# Designing a minibinder against a DUF192 protein

The target is a DUF192 domain-containing protein from Rhodospirillales.

Target sequence: MLKRIFLGLTLISLISGTSMPPVLAQSSSGVRFERSSLAIQTASKSHKFSIEIASTERQQQHGLMFRRRMAADAGMLFIYPVPQVITMWMKNTYIPLDMLFIGPDGTIVSIVQRAIPGSLETISSTEPAIAVLEVNGGTVSRLKIKRGDRINYPAFQGTR

Starting binder sequence: EVFSKEELKKIVEEYKKERGPYNSLMGVMHYLLKTSGKDLSRKEKEEIPDRLMKIMKEIFNKQ

Predicted structure:
């Protein structure tokens, strides 16, 4: 009977060999993003998205780099302190993205569809914008998002 | 090394003069690529942003 020292202690010892795979520790890219939500209001429907916020320079430089997938209703909102021509690229970005450039009142002022993964070509808004929403490539076509549609998010409501 | 530190500093200062006090790293990078007249390799394009960011912090944080 006792022979079986069975103990969860033995299991616990194995577990205490906790050299977790470095891959799991890779979430420690050192860049963290606050999470929130927004809605994209098209002509026919409001579409809710779960977003990460890139508001610091470090967050904006990192963006969606190294992500291998993103949920269909997820995205990253890059927010800037003043309206400006915003420039993006696809460095170290493995998934195709649609980019929605957003004016101070939450109106989509320009759209880039299916930006090419890994491209180092710079992509600029055609008009001053205060934010960019990056979503999966193909989202604009699937949801029929158009220039002039609005983004409902608290940062843009103060301009009403 | 396609750009010296002095050349990059000049580019950042020109960008600041033309675009006002608010500047973004990618905006400066875009300006550099459009105005330098140089044909940059992929490696060169990947390295320049870090060098620009250091210079931008010196130029914009001092004020």
């Amino acid at each position: 009977m006792l022979k079986r020292i069975f103990l969860g202690l033995t299991l616990i010892s194995l577990i205490s060999g906790t050299s977790m795979p470095p891959v799991l520790a890779q979430s420690s890219s050192g860049v963290r993003f606050e999470r929130s939500s927004l809605a994209i209001q098209t002509a026919s429907k409001s579409h809710k998205f779960s977003i990460e916020i890139a508001s610091t320079e470090r967050q904006q430089q990192h963006g969606l780099m190294f992500r291998r997938r993103m949920a269909a209703d997820a995205g990253m909102l890059f927010i800037y302190p003043v309206p400006q021509v915003i420039t993006m690229w696809m460095k170290n970005t493995y998934i195709p993205l649609d980019m929605l450039f957003i004016g101070p009142d939450g109106t989509i002022v320009s759209i880039v569809q299916r930006a090419i993964p890994g491209s180092l070509e710079t992509i600029s808004s055609t008009e001053p914008a205060i934010a960019v929403l990056e979503v999966n490539g193909g989202t604009v076509s699937r949801l029929k998002i158009k220039r002039g549609d609005r983004i409902n998010y608290p940062a843009f409501q103060g301009t009403r | 090394e396609v750009f010296s530190k002095e050349e990059l500093k000049k580019i950042v200062e020109e960008y600041k003069k033309e675009r006002g006090p608010y500047n973004s790293l990618m905006g400066v990078m875009h300006y550099l690529l459009k105005t330098s007249g140089k044909d940059l390799s992929r490696k060169e394009k990947e390295e320049i942003p870090d060098r620009l960011m250091k210079i931008m912090k010196e130029i914009f944080n001092k004020q």

Nothing here is measured: the structures and the effects on binding are all computed predictions.

## Y22G+M26E+H30N+E46Q

What happens when four of the binder's contact residues change together? Y22, in a loop, lies against target V82 and Q84. On helix 2, M26 touches target T87 and W89, while H30 touches T87 and hydrogen-bonds to T122. E46, on helix 3, meets target K91 and L120.

The combination is predicted to diminish binding. No reliable bound position emerges, so the loss of aromatic and hydrophobic surface is only a possible cause.

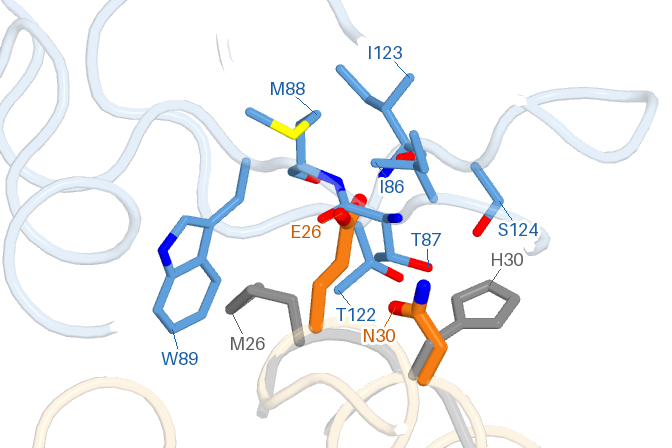
M26E and H30N laid onto the earlier pose near target T87, W89 and T122, with old side chains gray, new ones orange and target residues blue. Dashes in these pictures mark polar contacts in a single prediction; the text counts only contacts that most of the models share.

## Y22N+L25F+R42F+E46N

How do two asparagines and two phenylalanines fare? Besides Y22 and E46, this variant replaces L25 on helix 2, which grazes target E57 and Q61, and R42 on helix 3, which hydrogen-bonds to the target's G118 backbone and leans on L120.

It comes out behind in the prediction. Its placement is too uncertain to show why, and the starting sequence remains the working design.

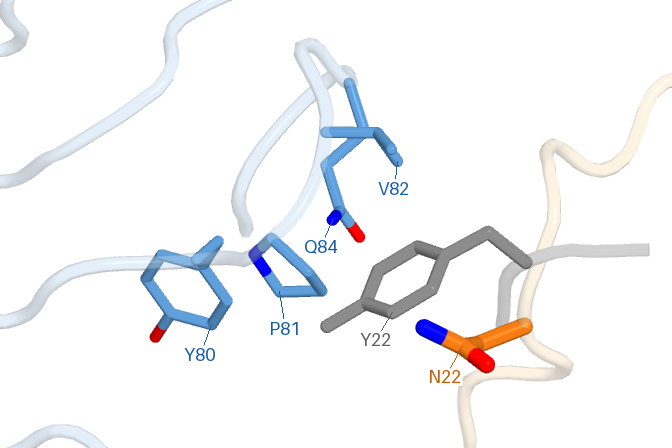
Y22N beside target Y80, P81, V82 and Q84.

## S24N+K45L+E46F+K57T

What if helix 3 carries fewer charged residues? K45 and E46 both touch target L120, and E46 also hydrogen-bonds through its backbone to target K91. K57 has no lasting contact, while loop residue S24 brushes target Q84.

These mutations are expected to reduce affinity. Again there is no dependable pose to explain the result.

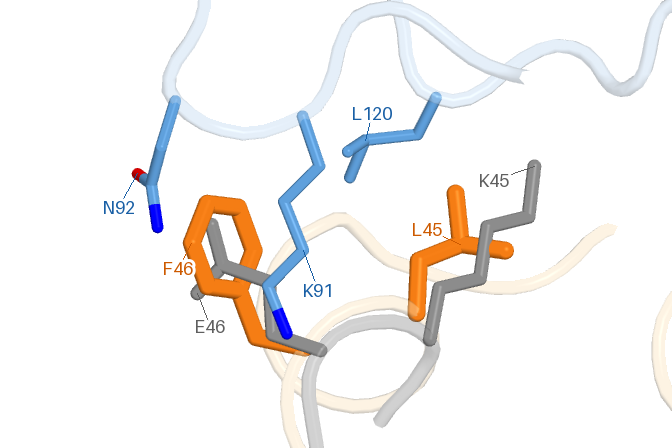
E46F and K45L near target K91, N92 and L120.

## M26P

What does a proline do early in helix 2? The binder's M26 rests its long, flexible side chain on target T87 and W89.

M26P is predicted to boost binding greatly and joins the working design. P26 keeps both contacts and adds target M88. Elsewhere, binder R19 on helix 1 gains hydrogen bonds to target Q84 and the V85 backbone, Y22 trades target V82 for Y80, and E46 stops pressing against target K91.

Proline is often comfortable in a helix's first turn, where its missing backbone NH costs little. Its compact ring may stiffen this junction and let the binder sit closer to the target's loop.

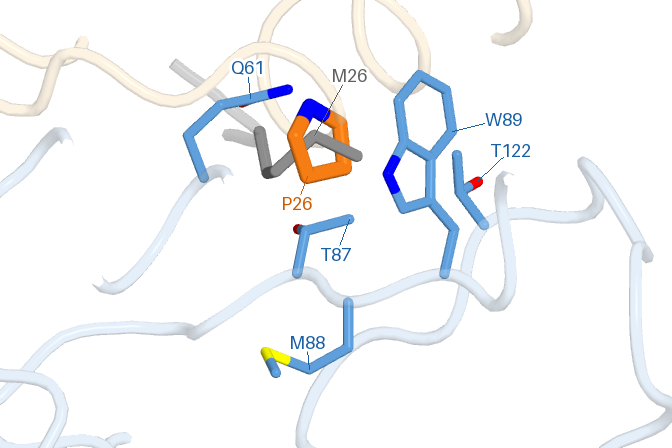
M26P with target T87, M88 and W89.

## G20N

Does it matter which residue follows the binder's R19? G20 sits in the loop after helix 1 and has no persistent contact with the target.

Asparagine here is predicted to be harmful. N20 makes no lasting contact either, and R19 loses its hydrogen bonds to target Q84 and V85. Glycine's backbone freedom may allow the turn that aims the arginine.

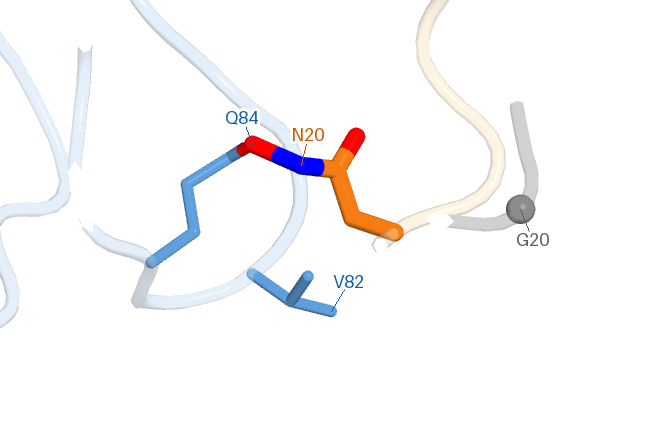
G20N near target V82 and Q84, with the old binder laid onto the new pose.

## G27Q

What comes of adding a side chain next to the proline? G27, on helix 2, only skims target T87.

The variant is expected to reduce affinity. Q27 lies against target T87 and hydrogen-bonds to Q84, but R19 loses its bonds to target Q84 and V85, and Y22 slides from target Y80 to P81 and V82. The glutamine seems to displace a more valuable arrangement than the one it creates.

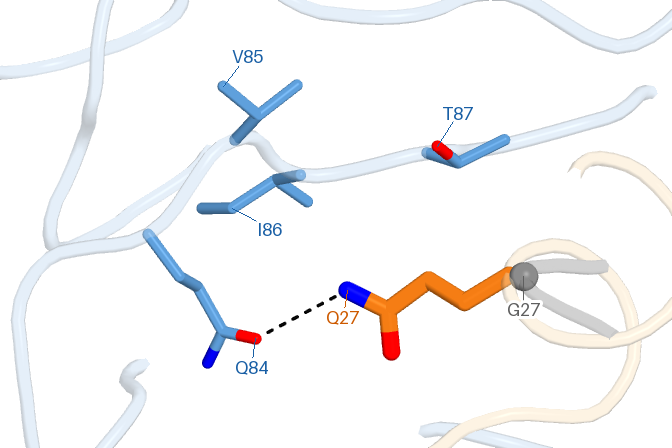
G27Q alongside target Q84, V85, I86 and T87.

## Y22F+L25I+M29Q+P49I

How does the binder respond to changes around target W89? Its L25, M29 and P49 all touch that tryptophan, with L25 also reaching target Q61 and M29 target T122. Y22 sits against target Y80 and Q84 and hydrogen-bonds to the T87 backbone.

This set comes out far behind in the prediction. I49 touches target W89, K91 and L120, but I25 keeps only W89, Q29 makes just glancing contacts, and F22 lacks the hydroxyl for tyrosine's hydrogen bond. The missing bond and weaker hydrophobic cover are plausible causes, though neither is isolated.

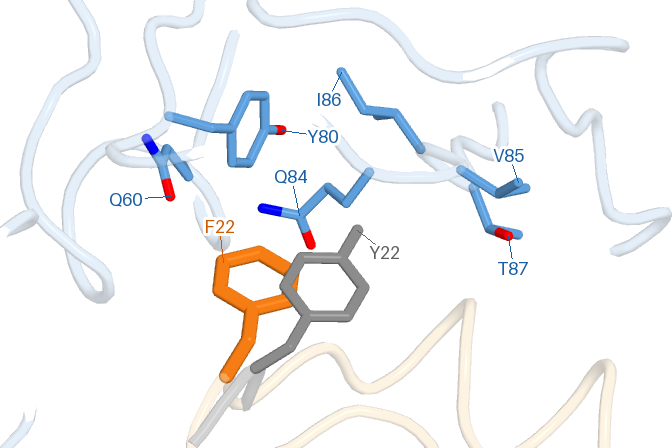
Y22F among target Y80, Q84 and T87.

## K45F

What is the effect of exchanging a charge for an aromatic ring? K45, on helix 3, forms a salt bridge with target E121 in the working design.

The exchange is predicted to diminish binding sharply. F45 settles on target L120, the binder shifts, and Y22 loses its bond to the target's T87 backbone. The charge pair probably helps hold an orientation that hydrophobic contact alone does not.

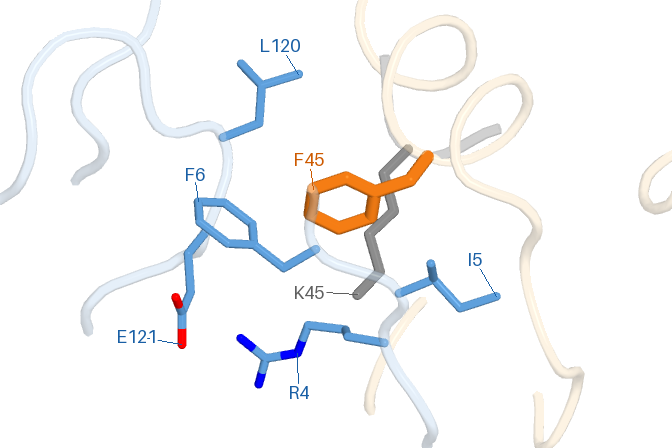
K45F near target F6, L120 and E121, with the old binder laid onto the new pose.

## H30A

How much does the histidine on helix 2 contribute? H30 touches target T87 and T122 and hydrogen-bonds to the latter.

Trimming it to alanine is predicted to be harmless, with no clear gain, so the working design keeps H30. A30 still touches target T122. The lost hydrogen bond may be worth little because water can satisfy the same groups.

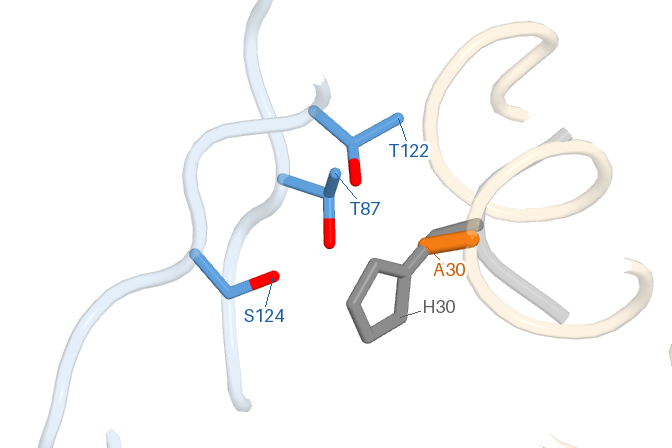
H30A facing target T87, T122 and S124.

## R19G+Y22I+L33M+E46Y

What if the binder's R19 and Y22 change together, along with L33 and E46? R19 hydrogen-bonds to target Q84 and V85, and Y22 to target T87. L33, on helix 2, grazes target T122, while E46 touches target L120.

Affinity is expected to fall steeply. G19 has no stable contact, and M29 loses target T122. I22 stays against target Y80 and Q84, with a backbone hydrogen bond to Q84 but no bond to T87. M33 rests on target T122 and Y46 on L120, apparently too little to offset the lost polar anchors.

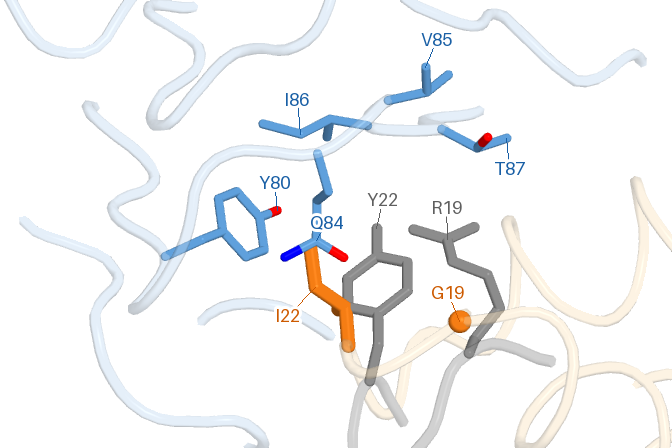
Y22I and R19G near target Y80, Q84, V85 and T87.

## N23Y+P49D+M53E+K62Q

What do a loop tyrosine and a more acidic helix 3 bring? N23 touches target E57. On helix 3, P49 meets target W89, M53 meets target Q61, and K62 has no regular partner on the target.

The variant is expected to enhance affinity, and all four mutations enter the working design. Y23 spans target E57 and Q61, while D49 keeps target W89 and forms a salt bridge with K91. E53 only brushes target Q61 and K91, Q62 makes no lasting contact, and E46 leaves target L120.

The new charge pair and broader aromatic contact are likely contributors, and removing a proline may steady helix 3. No single mutation can take the credit.

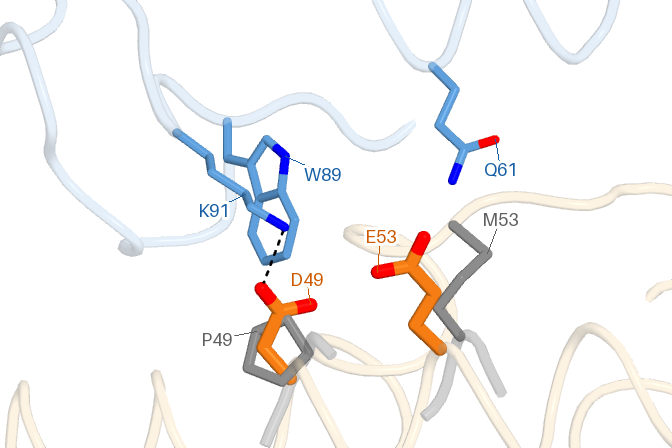
P49D and M53E with target Q61, W89 and K91.

## G27Q in the updated design

How does glutamine at position 27 behave in this new setting? The binder's G27 still makes only light contact with target T87.

It is predicted to be very harmful. Q27 presses on T87, now without bonding to target Q84, and R19 and Y22 lose their hydrogen bonds to target Q84, V85 and T87. Both G27Q variants suggest that this close approach leaves little room for a long side chain.

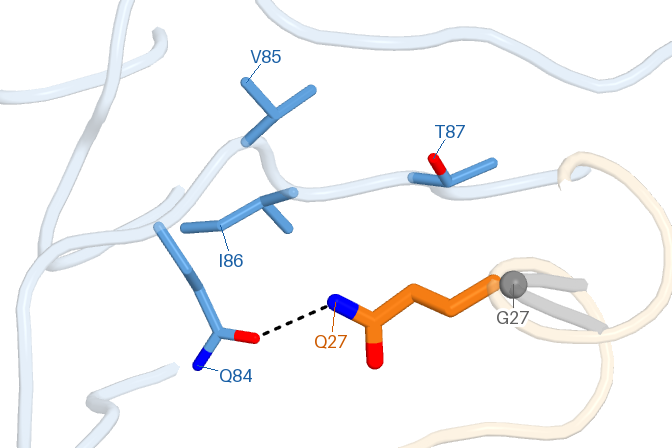
G27Q next to target Q84, V85, I86 and T87.

## G20N in the updated design

And what about asparagine at position 20? As before, the binder's loop glycine has no sustained target contact.

G20N again comes out behind in the prediction. N20 finds no partner, and although H30 gains a hydrogen bond to target S124, R19 loses its bond to target Q84 and Y22 its bond to T87. This again points to a role for glycine in shaping the loop.

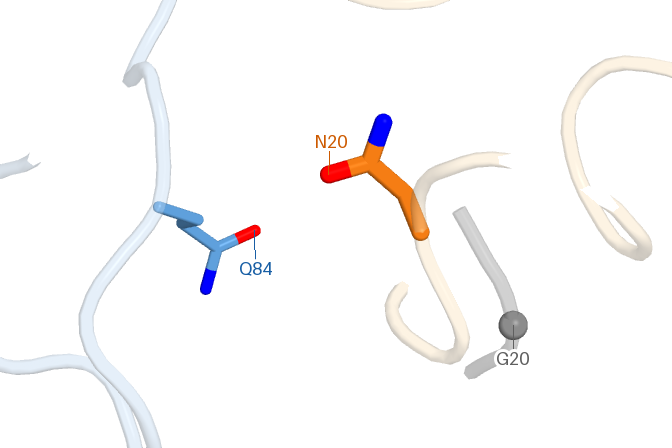
G20N near target Q84.

## R19N+Y23N+P26L+L33I

What follows from changes running from helix 1 into helix 2? R19 bonds to target Q84 and V85, Y23 covers target E57 and Q61, P26 sits on target T87, M88 and W89, and L33 skims target T122.

Together they are predicted to diminish binding greatly. L26 and I33 keep their predecessors' partners, but N19 and N23 lose hold of the target. Y22 also loses its bond to target T87, and L25 comes off W89. Shorter side chains at 19 and 23, a less rigid helix start, or both could be responsible.

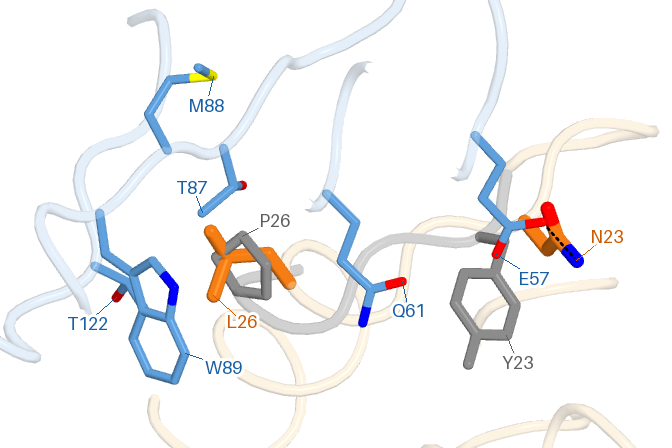
P26L and Y23N with target E57, Q61, T87, M88 and W89.

## R19N+H30F+L33F+E53D

How do two phenylalanines on helix 2 combine with shorter side chains elsewhere? H30 hydrogen-bonds to target T122, which L33 grazes. R19 bonds to target Q84 and V85, and E53 lightly touches target Q61 and K91.

The prediction puts this variant far behind, with no trustworthy pose. Crowding near T122 and losing the arginine's reach are possible reasons, but there are no contacts to confirm them.

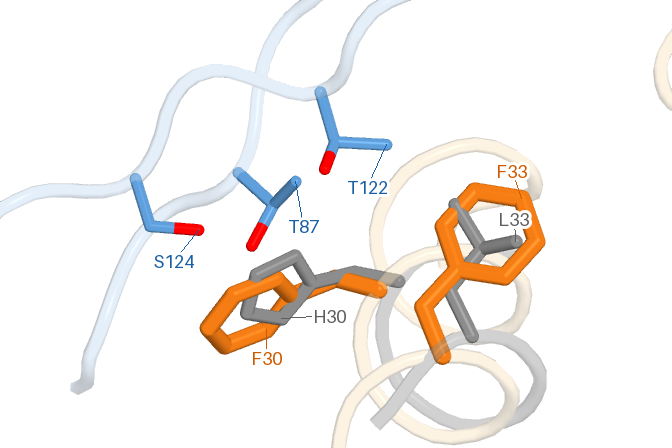
H30F and L33F near target T87, T122 and S124.

## I11L

Does swapping one hydrophobic isomer for another make a difference? I11, on the binder's first helix, has no consistent contact with the target.

The swap is expected to reduce affinity substantially. L11 also stays off the target, yet R19 loses its bond to target Q84 and Y22 moves from target Y80 and Q84 to P81, while Y23 gains a hydrogen bond to target E57. Altered packing inside the binder may reposition its loop.

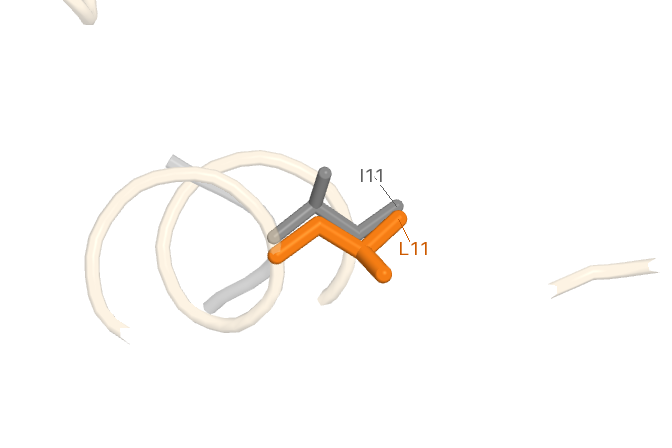
I11L, with no target residue close enough to be drawn.

## Q62F

What does an aromatic residue do near the binder's C-terminus? Q62, at the end of helix 3, makes no lasting target contact.

Q62F is predicted to be strongly harmful. F62 gains no stable contact, while the bonds from R19 to target Q84 and from Y22 to target T87 disappear. The contacts do not explain how this position affects them.

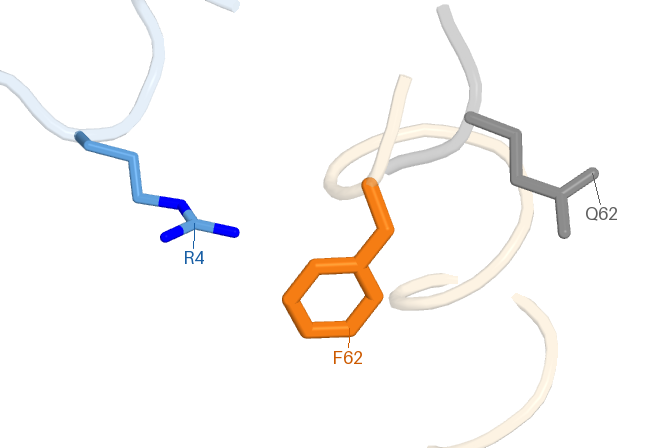
Q62F with target R4.

## The final design

The best design carries M26P+N23Y+P49D+M53E+K62Q. It comes out far ahead of the start in the prediction, with a confidently modelled interface.

Final binder sequence: EVFSKEELKKIVEEYKKERGPYYSLPGVMHYLLKTSGKDLSRKEKEEIDDRLEKIMKEIFNQQ

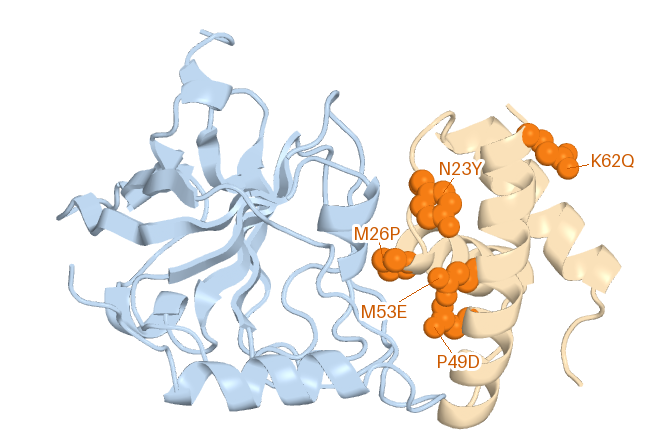
The whole final complex, with the target pale blue, the binder pale orange and side chains that differ from the start as orange spheres.

## What this target wants from a binder

The predictions favor a close fit along the target loop from Y80 to K91. Proline at binder position 26, the only mutation to give a gain on its own, nestles against target T87, M88 and W89, with hydrophobic L25 and M29 also covering W89. Beside them, a long arginine at 19 and a tyrosine at 22 supply hydrogen bonds to target Q84 and the V85 and T87 backbone. Some of these bonds vanish in every weaker variant with a reliable pose.

Around this core, the predictions favor complementary charges: binder D49 opposite target K91, and binder K45 opposite target E121. Binder R42 holds the target's G118 backbone and L120, and an aromatic Y23 covers target E57 and Q61, though Y23 and D49 are supported only as part of a group. Position 30 accepts either histidine or alanine.

The predictions argue against replacing the binder's glycines with asparagine at 20 or glutamine at 27, and against trading the charge at 45 for a hydrophobic group. Positions away from the interface also deserve care, since I11L and Q62F each carry a large predicted cost without any lasting contact with the target.